# Fitting a nanobody to a Listeriaceae effector binding domain

How do you cover greasy side chains without stranding the polar groups beside them? That is the problem at this site on an integron-associated effector binding protein domain-containing protein from Listeriaceae, where aromatic and aliphatic residues lie near a charged loop. All structures and binding effects here are computed estimates that experiments would have to confirm.

Target: MKNKDIFLISETRTNNFTDPDVAVKIGGLWGQAQKYQQEGANFYGIYADYESDYKGDYTVSVASSFCPFKEAKTISIPAQKYHAFPVEKDVFATWQEIWKTELDRSYLFDYEEYSADGSIQIYIGLNT

Starting nanobody: EVQLVESGGGLVQAGGSLRLSCVASGITLSAFRHAWYRQPPGNERDWVATIQFGATQYADSVKGRFTVSRDNAKNTLYLQMNSLEPEDTATYYCWDQYNDIWGQGTLVTVSS

Structure prediction before any mutation:
């Protein structure tokens, strides 16, 4: 697995089960990223800094494959084992499937890749 | 007032094409998730296509025939429908997942 450097646009701290504003917060991050869309760019939804497992607090970040503004912070996608889930309908539906799937998740770094070709993949970090 | 208004529906012969529009007012269409659904007469609302930050997904029944797109400058979501079949007859709705709002729909009738 090749490491990949991507550029942070914005991020926030939230919780799927205890934050009533989780959808608004995540939608807001993507709304901020909209002005940086350009041909050939990939975009990333990143889930990291987990307090515990999927029930705990985490940091969600939006990032791009190109540098969107001067001095944007760089994120390195960790070289860990990932299980890839193609998104065939809807990212939320795919996350529901992930949560029902028995996986040895690392809870270090998970990401959605929105590719310039129009495809979406979700990569779930695994223990060795 | 926040609303979505679909247009472009009508009567078309099988094999024909239509382009539906969904214009947002009172909000800027977010880059996040927007979708087209359709409700055939007497049936439940079915998913058609989703656009999520420029990435697109389609129901198997419309792949290769329908194309979803967004024009941010016009605050408009489009559905280009080609090679229409009578089974595509339905009221078509656009949906903004971020605000959880639906348009009133536009009727598409495909005659054989």
């Amino acid at each position: 697995m090749k490491n990949k450097d991507i550029f942070l646009i914005s991020e926030t701290r939230t919780n799927n089960f205890t934050d009533p504003d989780v959808a608004v917060k995540i939608g807001g991050l993507w709304g901020q990223a909209q002005k940086y869309q350009q041909e050939g760019a990939n975009f990333y939804g990143i889930y990291a800094d987990y307090e515990s497992d999927y029930k705990g607090d985490y940091t969600v970040s939006v990032a791009s494959s190109f540098c969107p503004f001067k001095e944007a912070k760089t994120i390195s996608i960790p070289a860990q084992k990932y299980h890839a889930f193609p998104v065939e309908k809807d990212v939320f539906a795919t996350w529901q499937e992930i949560w029902k799937t028995e996986l040895d998740r690392s809870y270090l770094f998970d990401y959605e890749e929105y590719s310039a070709d129009g495809s979406i993949q979700i990569y779930i970090g695994l223990n060795t | 007032e926040v609303q979505l208004v679909e247009s472009g529906g009508g009567l078309v012969q099988a094999g024909g094409s239509l382009r539906l529009s969904c214009v947002a007012s009172g909000i800027t269409l977010s880059a996040f998730r927007h979708a087209w659904y359709r409700q055939p007469p007497g049936n439940e609302r079915d998913w058609v296509a989703t656009i999520q930050f420029g990435a697109t997904q389609y129901a198997d029944s419309v792949k290769g025939r329908f194309t979803v797109s967004r024009d941010n400058a016009k605050n408009t979501l489009y559905l280009q429908m080609n090679s229409l079949e009578p089974e595509d007859t339905a009221t078509y709705y656009c949906w903004d997942q971020y605000n959880d709002i639906w348009g009133q729909g536009t009727l598409v009738t495909v005659s054989s």

Numbering runs sequentially along each chain, not by an antibody scheme. Every substitution is in the binder, and each mutant is compared with the reference, the best design so far. The first reference is the starting nanobody, which has no reliable predicted pose.

## 1. p.Phe32Gly/p.Thr50Arg

Binder Phe32 lies in CDR1 and Thr50 in CDR2, neither with known contacts. Carrying these substitutions, the binder is predicted to attach less firmly. There is still no reliable pose to explain why.

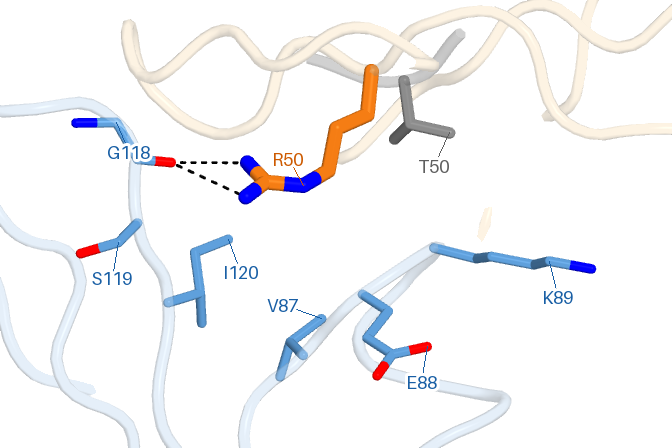
Binder p.Thr50Arg with target Glu88, Lys89 and Ile120, showing the old side chain in gray, the new in orange and target residues in blue. These views use one predicted model apiece and draw its polar contacts as dashes; the text follows the consensus of the predictions, so the two can differ.

## 2. p.Ala55Lys/p.Gln97Arg

Binder Ala55 (CDR2) and Gln97 (CDR3) also lack assignable partners. If both become cationic, the complex is expected to form less readily. The pose remains unresolved, so the cause is unknown.

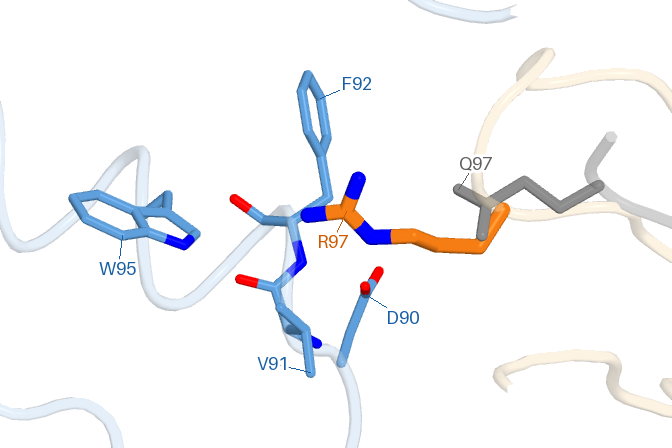
Binder p.Gln97Arg with target Asp90, Val91 and Phe92.

## 3. p.Phe32Tyr/p.Arg33Ser

These CDR1 neighbors have no defined contacts to begin with. Against the reference, the computed verdict is far better, and this mutant takes its place. A pose emerges, with CDR2 against the target, yet neither new residue makes steady contact. Shedding a long, charged arginine may permit docking, but the added tyrosine hydroxyl could also matter.

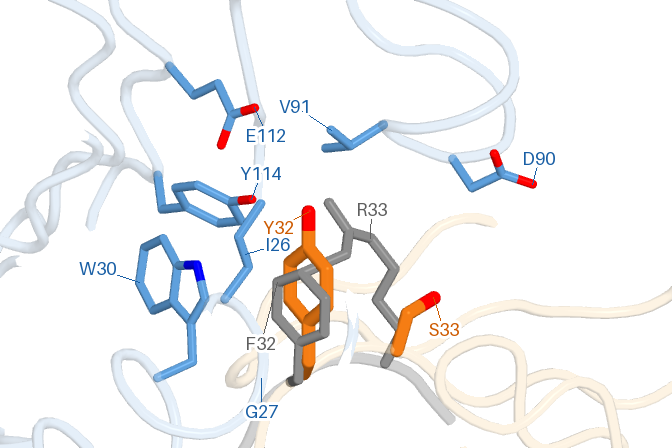
Binder p.Phe32Tyr/p.Arg33Ser with target Trp30, Asp90 and Tyr114.

## 4. p.Gln52Asn/p.Phe53Tyr

In CDR2, Gln52 rests against target Asp90, Val91 and Ile120, hydrogen bonding to the Val91 backbone. Binder Phe53 nestles among target Trp30, Ala33, Gln34, Gln37, Phe43 and Tyr114, and its backbone bonds to Gln37. The pair seems highly unfavorable to predicted binding. No dependable pose survives. The shorter amide may miss its partner, or the hydroxyl may crowd the pocket.

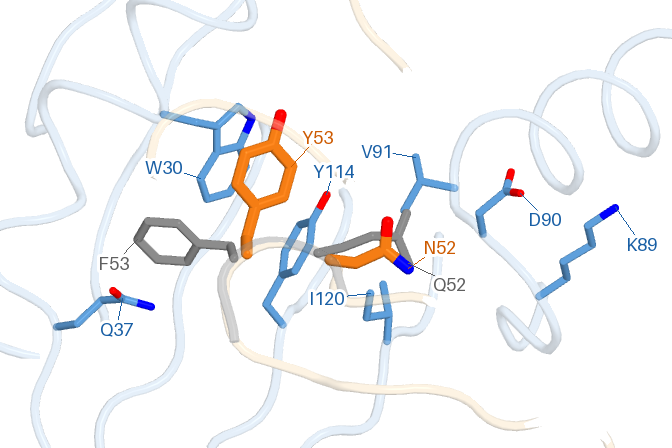
Binder p.Gln52Asn/p.Phe53Tyr laid onto the reference pose, with target Trp30, Gln37 and Val91.

## 5. p.Gln52Trp/p.Gln97Arg

Binder Gln52 holds the target's Val91 backbone, while Gln97 only grazes target Asp90 and Phe92. With these substitutions, the binder should attach far less firmly in the model. Its placement becomes uncertain, perhaps because a bulky indole cannot reproduce the amide's bond, though the arginine may contribute.

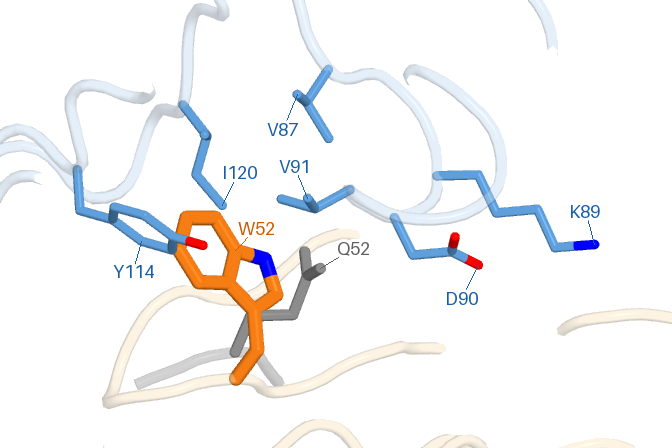
Binder p.Gln52Trp laid onto the reference pose, with target Asp90, Val91 and Ile120.

## 6. p.Gln52Pro/p.Tyr98Glu

This alters the same hydrogen-bonding glutamine, plus CDR3 Tyr98, which leans on target Ala23. If the binder takes both, its complex is predicted to form much less readily. The model cannot settle on a pose. Proline offers no hydrogen bond donor, and glutamate plausibly suits a nonpolar neighbor poorly.

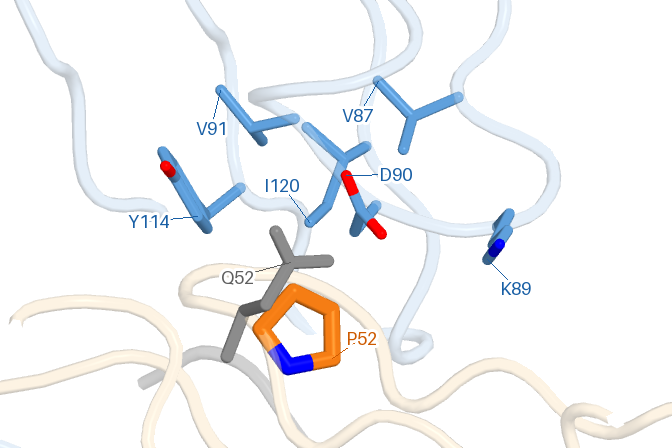
Binder p.Gln52Pro laid onto the reference pose, with target Lys89, Asp90 and Val91.

## 7. p.Phe53Gln/p.Ala55Thr

Binder Phe53 fills the pocket by target Trp30, and binder Ala55 sits against target Gly118 and Ile120. The computed comparison comes out far worse. Docking is no longer reliable, possibly because glutamine replaces the ring poorly or a branched threonine needs more room than alanine.

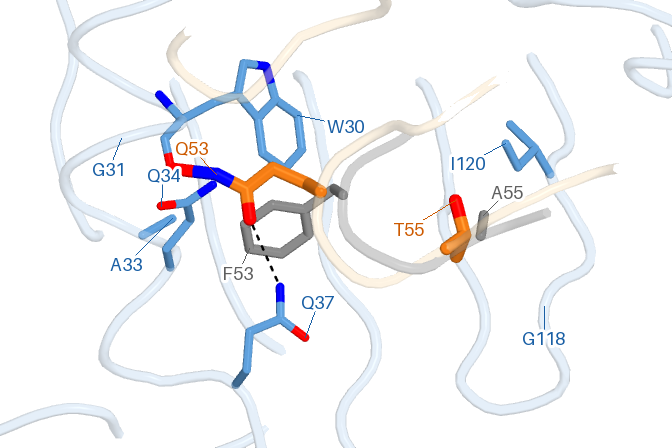
Binder p.Phe53Gln/p.Ala55Thr with target Trp30, Gln34, Gly118 and Ile120.

## 8. p.Tyr32Leu/p.Gln52Lys

Binder Tyr32 has no steady partner, whereas Gln52 bonds to target Val91. The combination appears strongly unfavorable to modelled binding, and it leaves no trustworthy pose. Despite target Asp90 nearby, lysine may be unable to replace a neutral amide. The leucine's share is unknown.

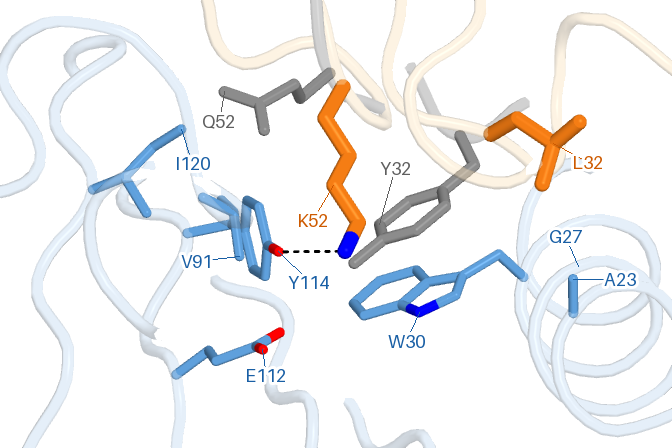
Binder p.Tyr32Leu/p.Gln52Lys with target Trp30, Val91 and Ile120.

## 9. p.Tyr32Gln/p.Phe53Pro

Here the unengaged binder Tyr32 changes along with Phe53, which contacts target Trp30 and Phe43. Carrying both substitutions, the binder is expected to hold far less firmly. The pose dissolves. Proline probably leaves the pocket underfilled and constrains the CDR2 backbone.

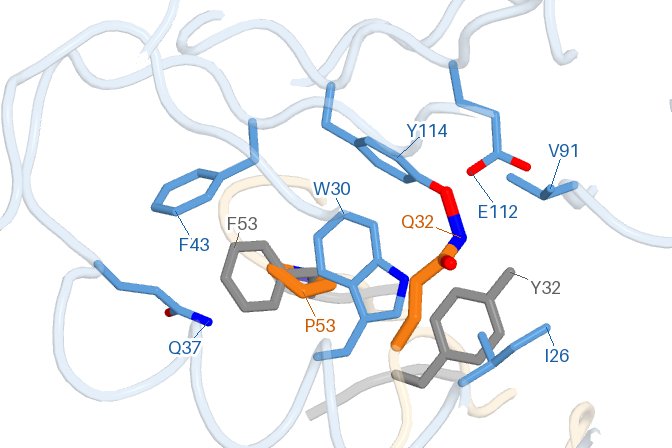
Binder p.Tyr32Gln/p.Phe53Pro with target Trp30, Phe43 and Tyr114.

## 10. p.Phe53Tyr/p.Tyr98Leu

Binder Phe53 occupies the target's Trp30 pocket, and binder Tyr98 touches target Ala23. With these changes, the modelled complex forms much less readily. Again no clear pose results. Both Tyr53 mutants behave this way, suggesting little room for a hydroxyl, though neither isolates it.

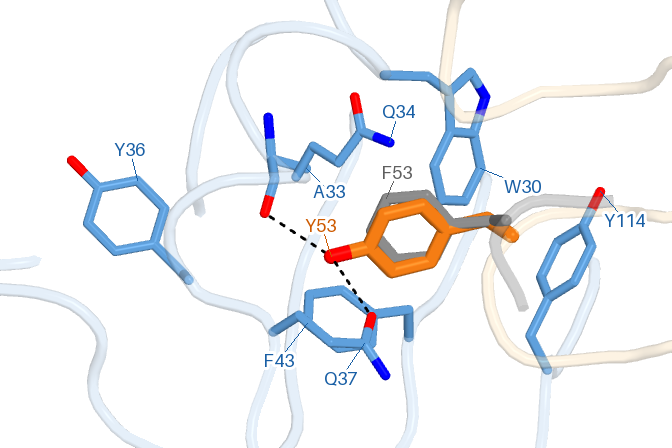
Binder p.Phe53Tyr with target Trp30, Gln37 and Phe43.

## 11. p.Gly54Thr/p.Gln57Asn

In CDR2, Gly54 brushes target Gln37, and Gln57 lies along target Glu88 and Lys89. The prediction is better than the reference, so both substitutions carry forward. Binder Thr54 now packs against target Gln37, while Asn57 keeps the same loop partners. The added packing is a plausible reason, though the shorter amide may help too.

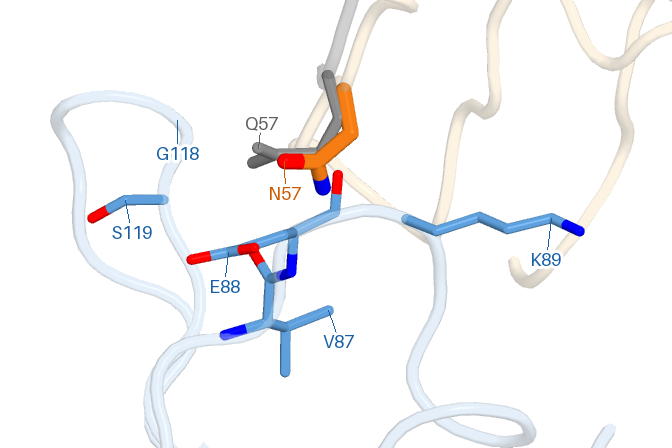
Binder p.Gln57Asn with target Val87, Glu88 and Lys89.

## 12. p.Tyr32Phe/p.Ser33Tyr

In this reference, binder Tyr32 packs against target Trp30 and Tyr114 and hydrogen bonds to the latter. Binder Ser33 has no steady contact. The pair looks unfavorable to predicted binding.

Binder Phe32 keeps only target Trp30. Binder Tyr33 reaches target Val91 and Phe92, and binder Asn57 gains bonds to the target's Val87 and Glu88 backbone. These gains apparently cannot offset losing the hydroxyl's bond, or the cost of bulk at 33.

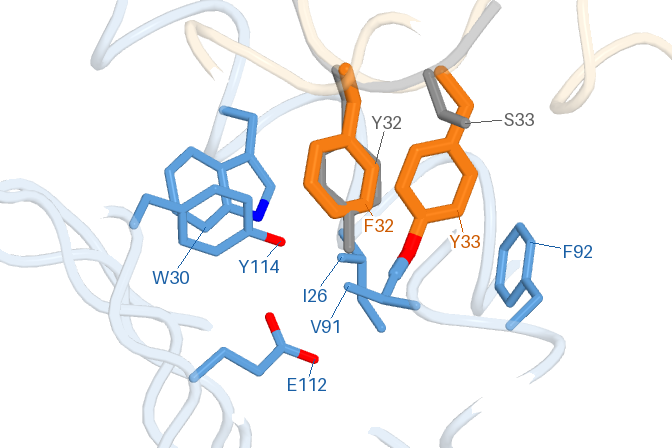
Binder p.Tyr32Phe/p.Ser33Tyr with target Trp30, Phe92 and Tyr114.

## 13. p.Phe53Ile/p.Tyr98Pro

Binder Phe53 spans its pocket, and Tyr98 now touches target Ala23 and Ile26. So substituted, the binder is predicted to attach far less firmly. Its Ile53 loses target Ala33, Gln34 and Gln37, and its Pro98 scarcely reaches Ala23. Binder Thr56 also loses a backbone bond to target Gly118, although Thr54 gains one to target Ser115. Hydrophobicity without the ring's reach seems insufficient.

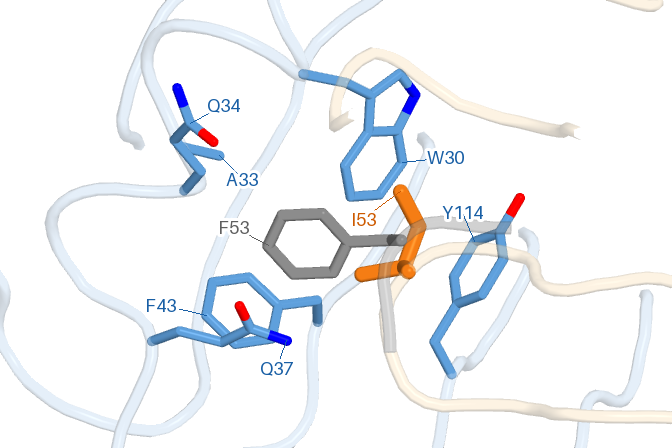
Binder p.Phe53Ile with target Trp30, Ala33, Gln34 and Gln37.

## 14. p.Tyr32Trp/p.Gln52Met

Binder Tyr32 and Gln52 hydrogen bond to target Tyr114 and Val91, respectively. If both are replaced, the complex is expected to form far less readily. Binder Trp32 shifts to target Ala23, Ile26 and Phe92, and binder Met52 keeps the old packing and adds target Val87. Both bonds vanish, however, as do those from binder Thr50 and Thr56 to the backbone of target Lys89 and Gly118. Extra nonpolar contact probably cannot repay that.

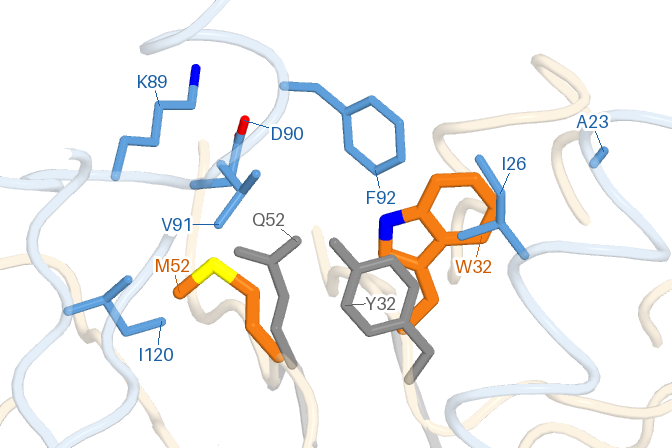
Binder p.Tyr32Trp/p.Gln52Met with target Ile26, Val91 and Phe92.

## 15. p.Phe53Met/p.Asn57Gln

Binder Phe53 sits in its pocket, and Asn57 lies on target Glu88 and Lys89. Relative to the reference, the computed result is far worse. Binder Met53 retains the pocket contacts except target Tyr114, while binder Gln57 adds a bond to the target's Gly118 backbone. These modest changes hardly explain the drop, though a flexible chain may fill the pocket less well than a rigid ring.

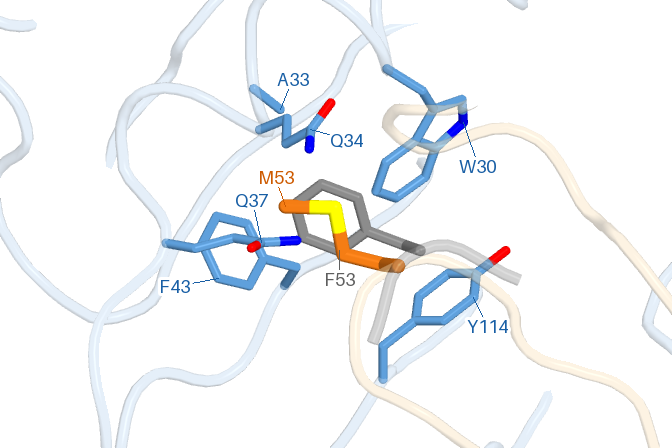
Binder p.Phe53Met with target Trp30, Phe43 and Tyr114.

## 16. p.Gln97Trp/p.Tyr98Thr

In CDR3, Gln97 skims target Asp90 and Phe92, while Tyr98 covers target Ala23 and Ile26. This pair appears highly favorable to predicted binding, and the mutant becomes the reference.

Binder Trp97 bridges target Ala23, Ile26 and Phe92, and binder Thr98 meets target Val24. Binder Tyr32 and Ser33 also gain target Phe92. Burying this hydrophobic patch likely outweighs the packing that binder Gln52, Phe53 and Asn72 lose with target Ile120, Tyr114 and Gln34, respectively.

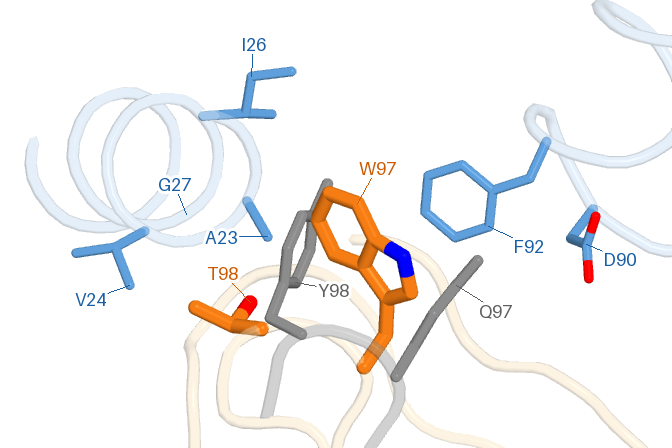
Binder p.Gln97Trp/p.Tyr98Thr with target Ala23, Val24, Ile26 and Phe92.

## 17. p.Tyr32Glu/p.Thr56Leu

Binder Tyr32 now contacts target Ile26, Trp30, Phe92 and Tyr114, still bonding to the last. CDR2 Thr56 pairs backbone to backbone with target Gly118. Carrying these substitutions, the binder is predicted to grip far less firmly. Its Leu56 preserves the backbone bond, but Glu32 makes only glancing contacts, and Trp97 loses target Ile26. A carboxylate in nonpolar surroundings is the likelier culprit.

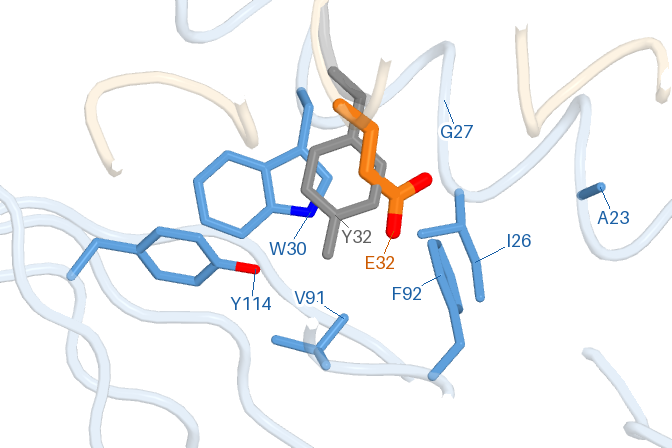
Binder p.Tyr32Glu with target Ile26, Trp30, Phe92 and Tyr114.

## 18. p.Thr54Pro/p.Ala55Gly

Binder Thr54 rests on target Gln37, and binder Ala55 on target Gly118 and Ile120. If both change, the modelled complex forms less readily. Binder Pro54 moves to target Tyr114, while Gly55 hardly reaches the alanine's partners. Losing the methyl group probably loosens the fit, and proline may reshape the loop.

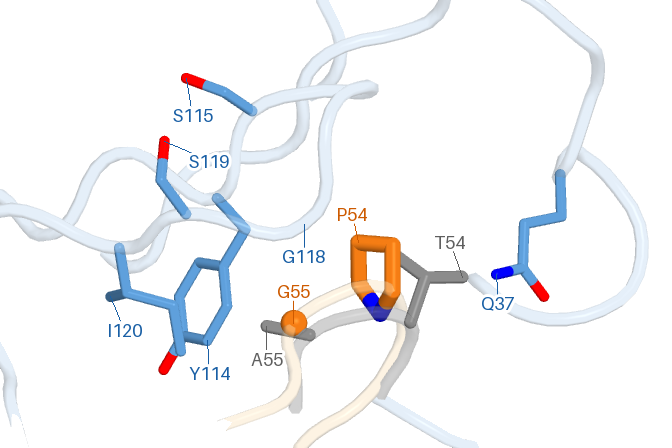
Binder p.Thr54Pro/p.Ala55Gly with target Gln37, Tyr114, Gly118 and Ile120.

## 19. p.Tyr32Met/p.Trp97Val

Binder Tyr32 and Trp97 share target Ile26 and Phe92. The computed outcome is far worse than the reference. Binder Met32 keeps target Trp30 and Tyr114 without the hydrogen bond, Val97 makes no steady contact, and Ser33 and Thr98 lose their partners. The smaller side chains presumably leave the hydrophobic patch uncovered.

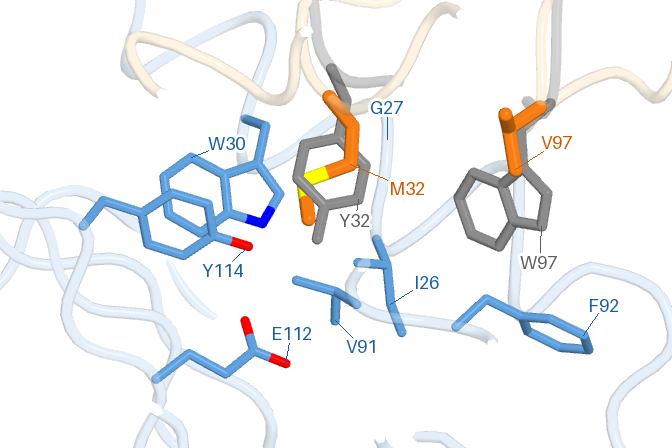
Binder p.Tyr32Met/p.Trp97Val with target Ile26, Trp30, Phe92 and Tyr114.

## What this target wants

The best design is mutant 16, which combines p.Phe32Tyr/p.Arg33Ser, p.Gly54Thr/p.Gln57Asn and p.Gln97Trp/p.Tyr98Thr. It has a confidently modelled interface and is predicted to bind far better than the start.

Final nanobody: EVQLVESGGGLVQAGGSLRLSCVASGITLSAYSHAWYRQPPGNERDWVATIQFTATNYADSVKGRFTVSRDNAKNTLYLQMNSLEPEDTATYYCWDWTNDIWGQGTLVTVSS

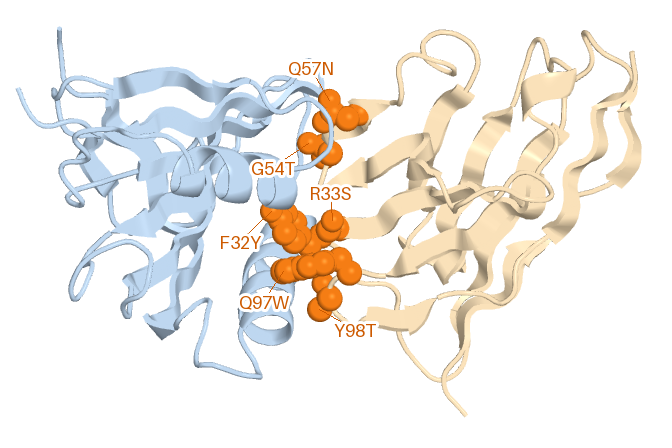
The final complex, with the target pale blue, the binder pale orange and side chains that differ from the start as orange spheres.

The predictions favor aromatic anchors on the binder: Phe53 in the pocket by target Trp30 and Phe43, Trp97 over target Ala23, Ile26 and Phe92, and Tyr32 packing on target Trp30 and bonding to Tyr114.

They also favor neutral polar groups that engage the target's backbone. Binder Gln52 bonds to target Val91, binder Thr50 to target Lys89, and the main chain of binder residue 56 to target Gly118. Compact side chains at binder positions 33, 54, 55, 57 and 98 complete the fit.

Avoid replacing binder Gln52 or Phe53, even conservatively, putting charge against the nonpolar patch, or trading hydrogen bonds for extra bulk. Since every mutant pairs two substitutions, each single-position preference remains an inference.